The target was a carboxypeptidase regulatory-like domain-containing protein from Planctomycetota.

Target sequence: MNVKAAWMWRPAASLLFAITLSGCGGGDDGPPRAEVTGTVTLDGKLVEGAGLQFISEGPTGITAYGRSDANGQYVMHFGASRTGAGIGKNRVRITSDDFVTVGDEKFESTEVFPPKYNVKSEEFVEVKEGDNVFDFKCESGGFKPKKPKSTGGT

Starting minibinder: VTYEELERAYDELFDALNGTDDDEEVMRKFRRFMRAFREFMREHPSSEEQRKARRLYENMIGMFSFNWKLRQLRRKARRQ

Modelled complex:
């Protein structure tokens, strides 16, 4: 009569932690977005050449970009062929670039927007499903760009 | 250069502006986008195609200029 405990397996080497996720989801359609348009004024005057940045707040946030045209109108873009900005709360930054026109005056290489509209921005908008229109009525508040005084020297 | 190639160059630079601190990578992609844009404009005389490409260019110049200012400000702050 053979009484043998022939069973003595301790496969305790199964403690493999699976590193399954190397990151977030891969390049799908991108986060939910909605169309955003509007105008930019400074002291009641249309601004051509204002750069707008909509920074989506949240874990999958995106940054959309727009630029105001000769009528002070902008359209937000998310990449080359996609329009819109991320649905939800967005921080807004507005700057001028190498040329900006305010009313009848043109400003070269001069920031015309006070810091509270760009580097110190605490302005937010809520982007909702459907078409959004945000008009930015900025005020210089004593912040004045230096303008070259030209006597017409061409 | 096709419009799709121009869009790809735009998107690569767009992503780099928002995703990396490597200024040399950003500048390489900016120069690549600028080359693609100039070549596209030269090869595509249609006013519709040029308007489309010009919109991409204007949007990128605004975004790049602002982002580049912020990068310079961050570098200056670290040296102090």
């Amino acid at each position: 009569m053979n009484v043998k405990a022939a069973w003595m397996w301790r496969p305790a080497a199964s403690l493999l932690f699976a590193i399954t996720l190397s990151g977030c989801g891969g390049g799908d359609d991108g986060p939910p977005r909605a169309e955003v348009t509007g105008t930019v004024t400074l002291d009641g005057k249309l601004v051509e050449g204002a750069g707008l940045q909509f920074i989506s707040e949240g874990p999958t946030g995106i940054t959309a970009y727009g630029r105001s045209d000769a009528n002070g109108q902008y359209v937000m873009h998310f990449g080359a062929s996609r329009t819109g900005a991320g649905i939800g709360k967005n921080r807004v930054r507005i700057t001028s670039d190498d040329f900006v026109t305010v009313g009848d005056e043109k400003f070269e290489s001069t920031e015309v927007f006070p810091p509270k509209y760009n580097v110190k921005s605490e302005e937010f908008v809520e982007v909702k499903e459907g078409d959004n229109v945000f008009d930015f009525k900025c005020e210089s508040g004593g912040f004045k760009p230096k303008k070259p005084k030209s006597t017409g020297g061409t | 250069v096709t419009y799709e190639e121009l869009e790809r160059a735009y998107d690569e630079l767009f992503d780099a502006l928002n995703g990396t601190d490597d200024d040399e990578e950003v500048m390489r992609k900016f120069r690549r986008f600028m080359r693609a844009f100039r070549e596209f404009m030269r090869e595509h005389p249609s006013s519709e195609e040029q308007r489309k490409a010009r919109r991409l260019y204007e949007n990128m110049i605004g975004m790049f200029s602002f982002n580049w200012k912020l990068r310079q400000l961050r570098r200056k702050a670290r040296r102090q």

All structures and outcomes here came from comparing predicted interfaces, and none was measured.

## Variant 1: D11M/N59I

In the starting binder, Asp11 on helix 1 hydrogen-bonded to the backbone of target Ala80, while Asn59 on helix 3 grazed target Tyr65 and Arg67. Making both hydrophobic weakened the modelled interaction. No reliable pose emerged, so the contacts could not show which mutation was responsible.

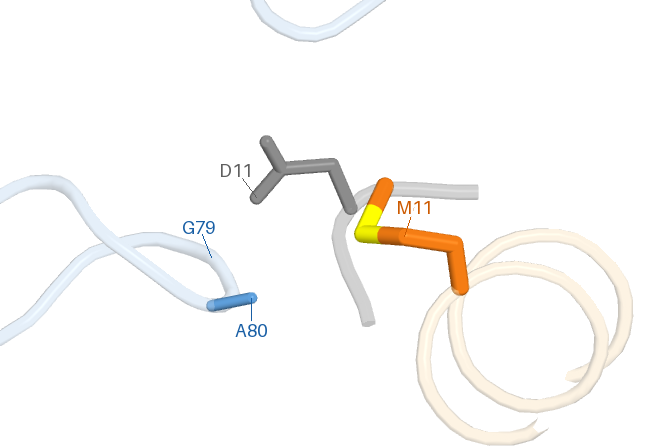
D11M beside target Gly79 and Ala80, with the old side chain in gray, the new one in orange and target residues in blue. Only one of the repeated predictions is pictured each time, with dashes for its possible hydrogen bonds; the text goes by what most predictions agree on, which may be fewer bonds.

## Variant 2: D11E/F14I/L70I

These mutations changed Asp11 again, along with Phe14, which lay against target Phe78 and Gly79, and Leu70, which brushed target Arg93 and Val119. Computed binding hardly moved, and the starting design remained the incumbent.

Glu11 and Ile14 held no steady contacts, and Ile70 touched the target only lightly. The binder shifted, however, so that Tyr10 hydrogen-bonded to the target's Gly79 backbone and Met27 and Phe30 met target Val102. Those gains may have offset the losses.

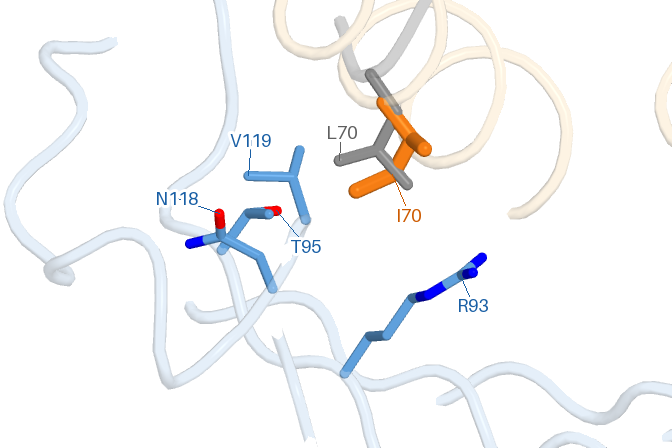
L70I with target Arg93, Thr95, Asn118 and Val119, the old binder overlaid on the new pose.

## Variant 3: L56Y

Leu56, on helix 3 of the binder, rested against target Ala80. With tyrosine there, the design came out behind in the prediction and could not be placed with confidence. A large ring with a polar tip may have fitted poorly against this target loop.

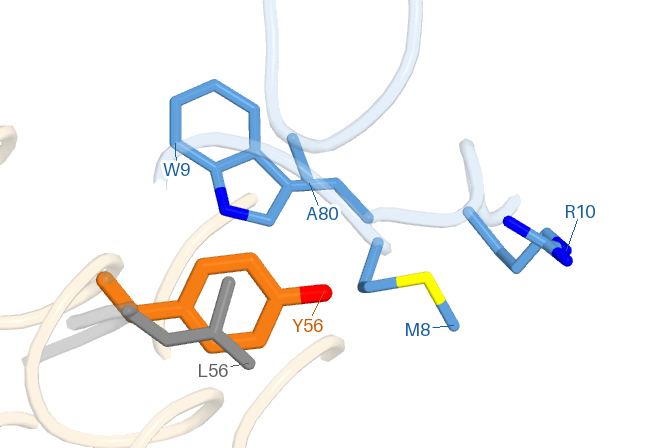
L56Y with target Met8, Trp9, Arg10 and Ala80.

## Variant 4: E7D/I61D/F66L

The binder's Glu7 touched target Ala80, Ile61 had no steady partner, and Phe66 covered Gln53, Tyr65 and Thr95 on the target's strands. Together the mutations were predicted to destabilize the complex. The pose was uncertain; shortening two contacting side chains and adding a charge could each have contributed.

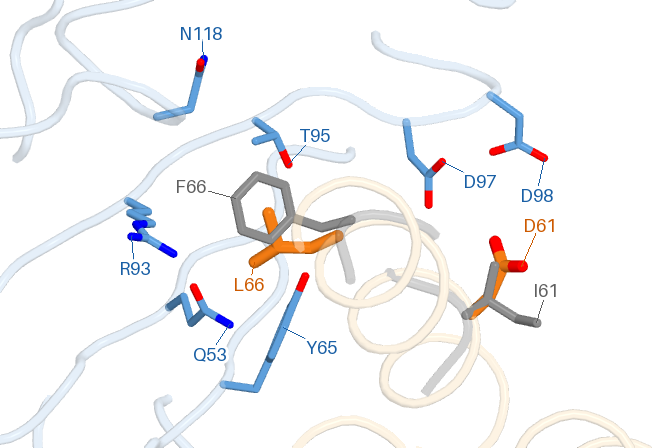
F66L and I61D overlaid on the earlier pose, with target residues including Gln53, Tyr65, Thr95 and Asp98.

## Variant 5: L70F

Here the only change was at the binder's Leu70, which just reached target Arg93 and Val119. Computed binding went up, and this variant became the incumbent.

Phe70 packed against target Arg93, Asn118 and Val119, probably because its broad ring spanned a gap that leucine left open. The pose also shifted, bringing binder Phe30, Ile61 and Ser65 onto target Val102, Phe107 and Val100, respectively, although Lys69 lost its salt bridge to target Glu111.

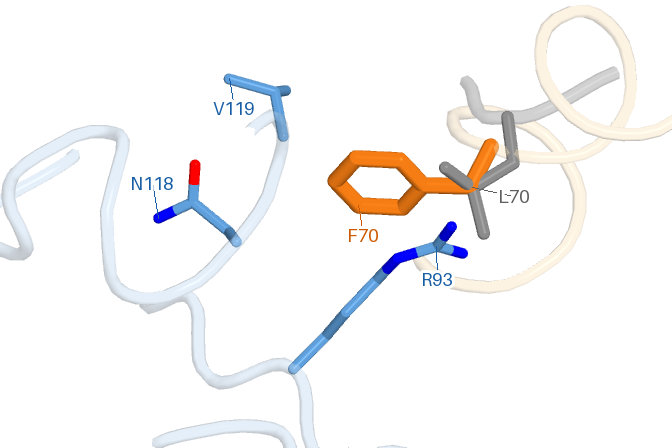
L70F with target Arg93, Asn118 and Val119, the old binder overlaid on the new pose.

## Variant 6: E7D/F14L/Y57Q

In the new incumbent, Glu7 touched target Ala80 and hydrogen-bonded to Ser81, Phe14 leaned on target Phe78, and Tyr57 skimmed target Glu105 and Phe107. The variant was expected to be a much weaker binder. It had no trustworthy pose, so the loss of two aromatic rings was only one possible cause.

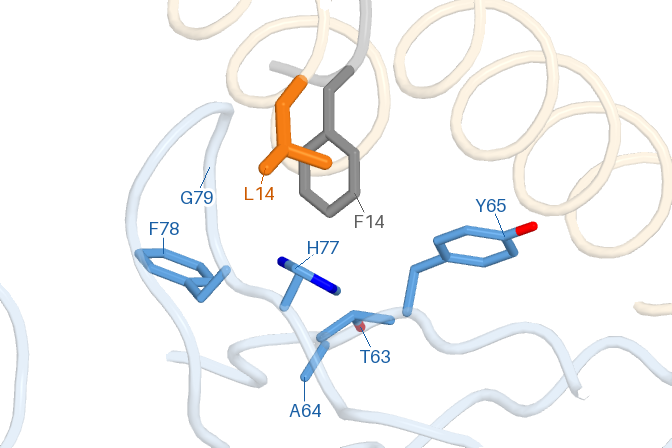
F14L with target residues including Tyr65, His77, Phe78 and Gly79.

## Variant 7: F66N/N67G

The binder's Phe66 now spread over target Gly51, Leu52, Gln53, Tyr65, Arg93 and Thr95, and Asn67 hydrogen-bonded to target Gln53. With both replaced, the modelled interaction got weaker.

In a shifted pose, Asn66 kept only target Gly51, and Gly67 offered no hydrogen bond. The smaller residues likely left the strand surface poorly covered, and glycine may also have loosened the helix.

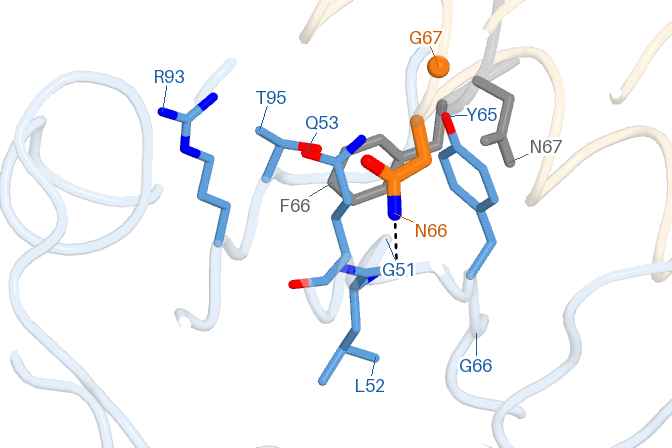
F66N/N67G with target residues including Gly51, Gln53, Tyr65 and Thr95.

## Variant 8: G62S/F66I/K69R

The binder's Gly62 made glancing contact with target Tyr65 and Arg67, Phe66 occupied the strand patch, and Lys69 formed a salt bridge with target Asp97. This combination came out far ahead in the prediction, and all three mutations were carried forward.

Ser62 packed against target Arg67, and Ile66 sat on target Gly51, Leu52, Gln53 and Thr95. Arg69 paired with both Asp97 and Glu111 of the target and hydrogen-bonded to its Thr95, a role suited to the wide guanidinium group. As the pose adjusted, binder Phe14 and Asn18 picked up target Tyr65, while the Glu7 and Asn67 hydrogen bonds disappeared. The arginine network plausibly helped, but none of these mutations was tested alone.

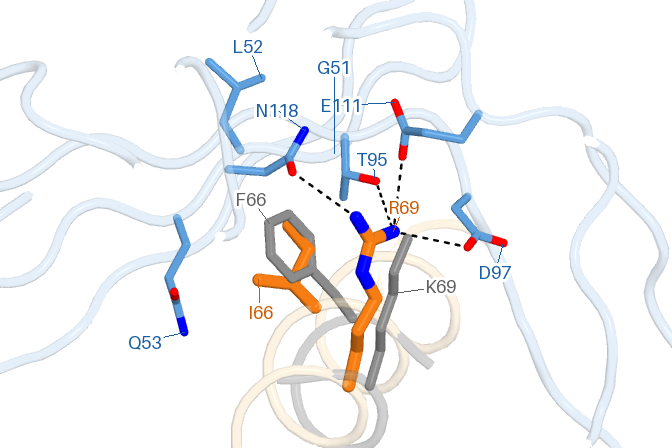
F66I and K69R with target residues including Gly51, Gln53, Thr95, Asp97 and Glu111.

## Variant 9: E7R/M34V/M63G

Binder Glu7, Met34 and Met63 lay against target Ala80, Glu105 and Tyr65, respectively. Computed binding dropped sharply when they were replaced, and no dependable pose remained. Stripping the methionine away from the target's tyrosine ring was one candidate explanation, inseparable from the other changes.

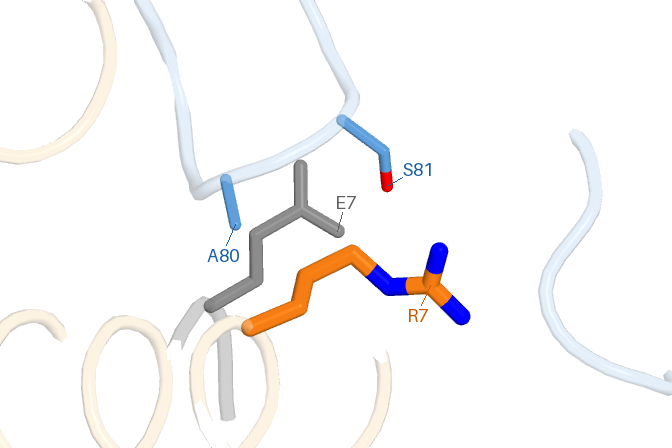
E7R beside target Ala80 and Ser81.

## Variant 10: E58Q/S62D

Both Glu58 and Ser62 of the binder touched target Arg67. The double mutation was predicted to destabilize the complex considerably.

Asp62 did form a salt bridge with that arginine, but Gln58 let go of it and the binder moved. Despite new contacts around target Gly79 and Ala80, binder Glu7 and Asp11 lost their hold on Ala80, and Phe14 left target Tyr65. The charge pair may have come at the cost of a better overall fit.

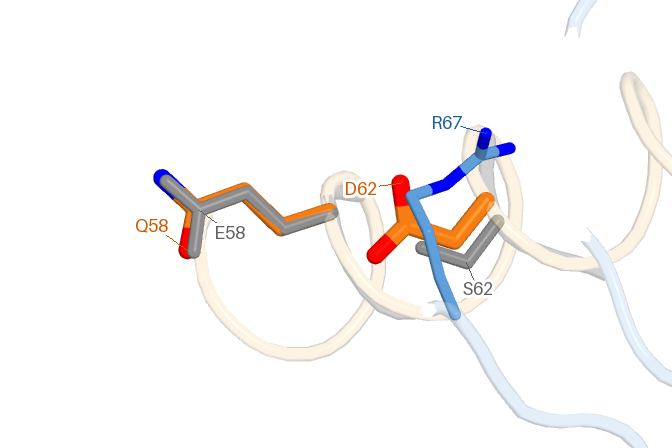
E58Q/S62D with target Arg67, the old binder overlaid on the new pose.

## Variant 11: E58L

This mutation removed the charge from the binder's Glu58, next to target Arg67. The prediction was essentially unchanged, so the incumbent stayed. Leu58 packed against the same arginine, suggesting that the contact did not depend on an acidic group.

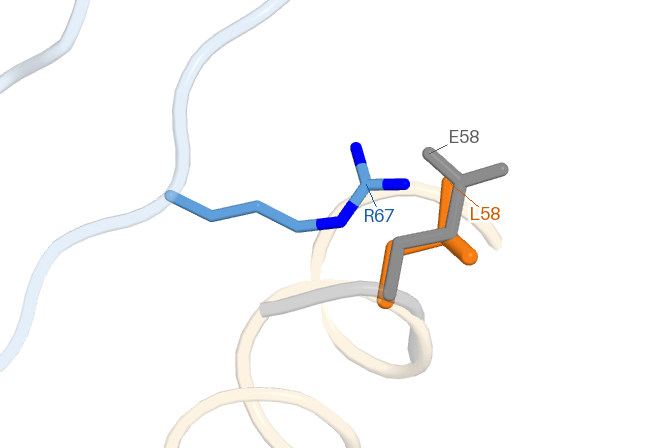
E58L beside target Arg67.

## Variant 12: R38K/I66H

Arg38 on binder helix 2 formed a salt bridge with target Glu105, and Ile66 covered target Gly51, Leu52, Gln53 and Thr95. The modelled interaction became much weaker.

Lys38 preserved the bridge, which pointed suspicion at His66. That more polar ring lost target Gly51 and Leu52 and touched Arg93 instead. Nearby, Arg69 lost target Glu111 and Phe70 lost target Asn118, so a poor fit may have spread along the helix.

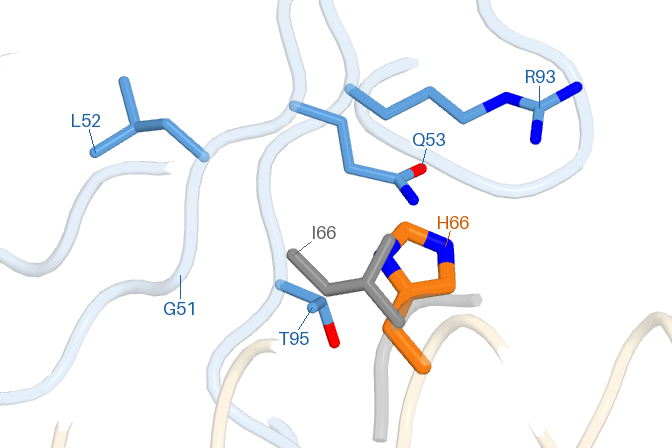
I66H with target Gly51, Leu52, Gln53, Arg93 and Thr95.

## Variant 13: L56I/I61R

The binder's Leu56 contacted target Ala80, while Ile61 lay against target Asp98 and Phe107. This pair came out behind in the prediction.

Arg61 kept both partners and added a salt bridge to target Asp98, but Ile56 no longer held the target. The lost packing, or the cost of partly burying a charge, may have outweighed the bridge.

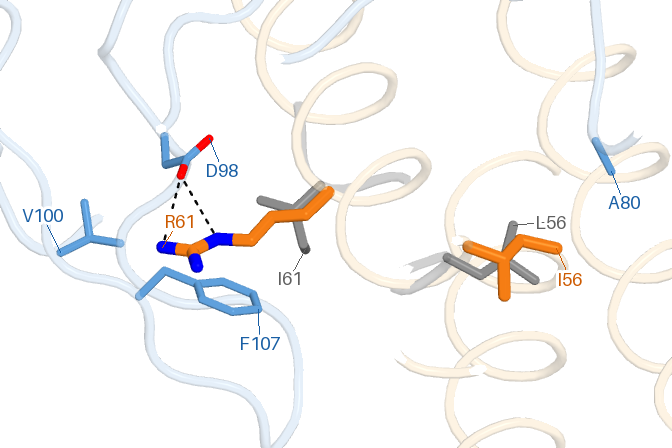
L56I/I61R with target Ala80, Asp98, Val100 and Phe107.

## Variant 14: E58Q/F64L

Binder Glu58 rested on target Arg67, and Phe64 on target Val100. Computed binding stayed level, and neither mutation was kept. Gln58 retained the arginine contact, while Leu64 and Ser65 settled against target Phe99, apparently an even trade of one nonpolar surface for another.

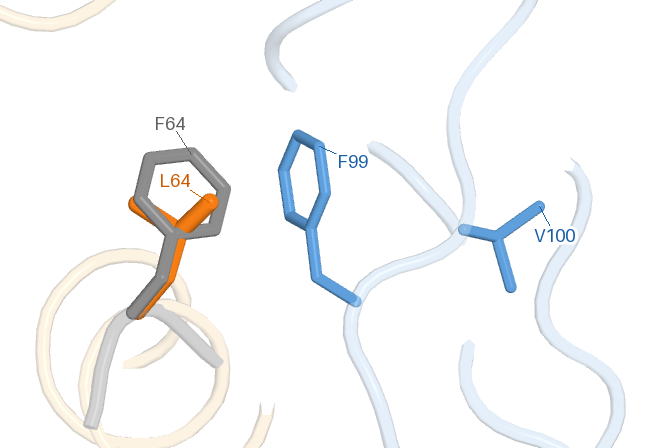
F64L beside target Phe99 and Val100.

## Variant 15: R38Q

The binder's Arg38, the salt-bridge partner of target Glu105, became a neutral glutamine. Predicted binding was about the same, and the incumbent stood. Gln38 had no lasting target contact, so the bridge probably contributed little, as is common when water competes for the charges.

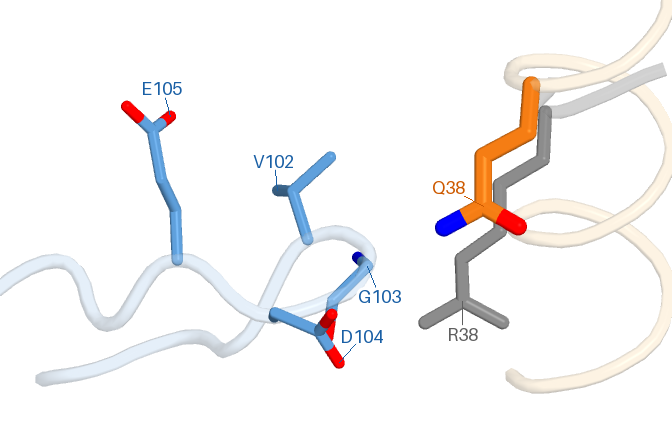
R38Q with target Val102, Gly103, Asp104 and Glu105.

## Variant 16: I66Q

The binder's Ile66, seated on target Gly51, Leu52, Gln53 and Thr95, was changed on its own. The result was expected to be a weaker binder.

Gln66 hydrogen-bonded to the backbone of target Leu52 and Gln53 and reached Tyr65, but left Thr95. Binder helix 2 also lost contacts with target Val102 and Glu105. The new bonds likely failed to repay the cost of taking an amide out of water.

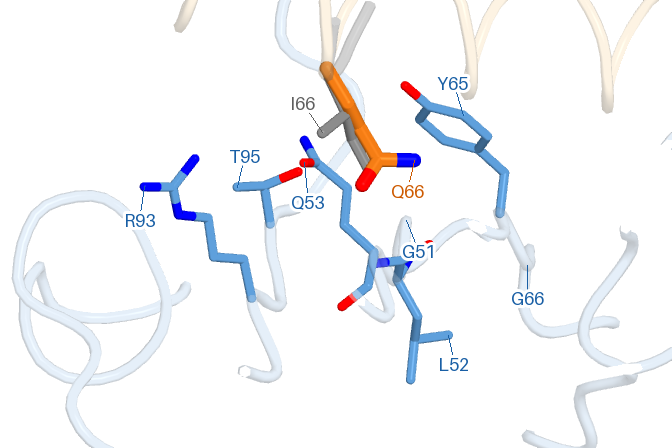
I66Q with target residues including Leu52, Gln53, Tyr65 and Thr95.

## Variant 17: E58L/N59L

Binder Glu58 packed against target Arg67, which the neighbouring Asn59 only grazed. Two leucines here were predicted to stabilize the complex, and the variant took over as incumbent.

Leu58 stayed on the arginine, while Leu59 reached target Tyr65, Gly66 and His77 in a shifted pose that cost Asn18 its hydrogen bond to Tyr65. Since E58L alone had been neutral, the new packing at position 59 was the likely source of the gain. Variant 1 had also put a hydrophobic residue there, but a differently branched one, alongside D11M and in an earlier design.

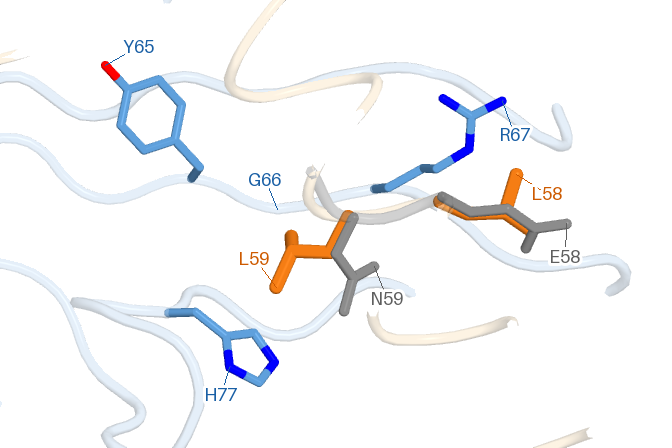
E58L/N59L with target Tyr65, Gly66, Arg67 and His77.

## Variant 18: F64Y/F70M

By now the binder's Phe64 only brushed target Phe99, whereas Phe70 still covered target Arg93, Asn118 and Val119. The prediction was roughly a tie, leaving the incumbent in place.

Met70 kept only target Arg93, but the pose shifted and Tyr64 gained target Val100 and Val102. A loss at one site may have cancelled a gain at the other.

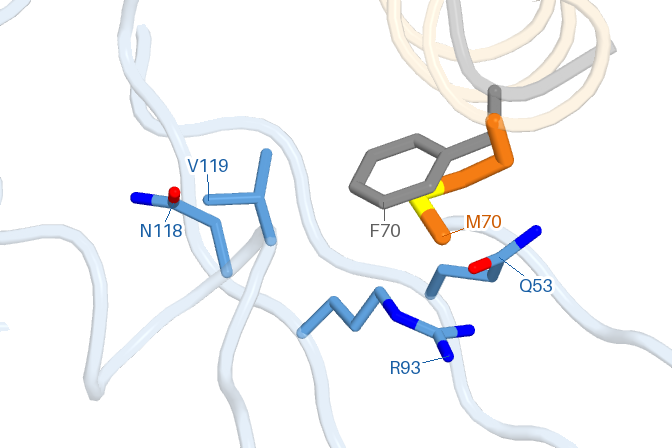
F70M with target Gln53, Arg93, Asn118 and Val119.

## Variant 19: K76Y

Lys76, near the end of binder helix 3, had no regular partner on the target. Tyrosine made no appreciable difference to computed binding and was not retained. Although the pose moved, Tyr76 found no partner either, consistent with a position outside the interface.

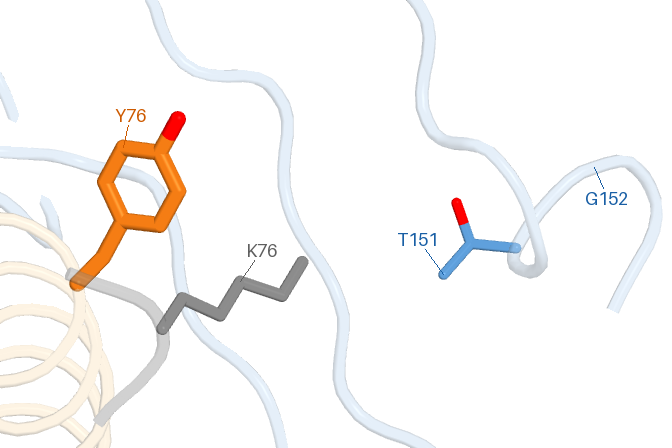
K76Y with target Thr151 and Gly152.

## What the predictions favored

The best design was variant 17, carrying E58L/N59L/G62S/F66I/K69R/L70F. It had a confidently modelled interface and was expected to be a far stronger binder than the starting design.

Final sequence: VTYEELERAYDELFDALNGTDDDEEVMRKFRRFMRAFREFMREHPSSEEQRKARRLYLLMISMFSINWRFRQLRRKARRQ

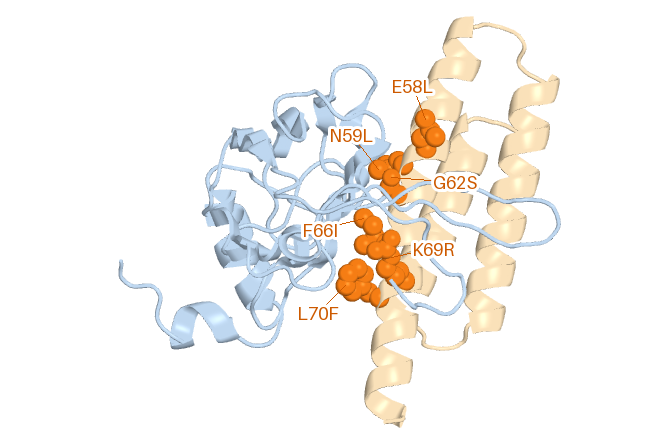
The whole final complex, with the target in pale blue, the binder in pale orange and side chains that differ from the start as orange spheres.

The predictions favored a largely hydrophobic face of binder helix 3 laid across the target's strands. That meant leucine at 59 and methionine at 63 against target Tyr65, isoleucine at 66 on the patch around target Leu52, and phenylalanine at 70 against target Arg93, Asn118 and Val119. The evidence for individual gains was clearest at 70 and 59. Serine at 62, beside target Arg67, and arginine at 69, between target Asp97 and Glu111, were favored as a package with Ile66.

On one flank, binder Glu7, Tyr10, Asp11, Phe14 and Leu56 held the target loop around Ala80, and most variants that altered this group lost predicted binding. Binder positions 38, 58 and 76 were more tolerant.

The predictions argued against polar residues at 66, tyrosine at 56 and, less directly, glycine at 63 or 67. They also gave little reason to chase polar contacts at the expense of existing packing: variants with new salt bridges at 61 or 62, or new hydrogen bonds at 66, all came out behind.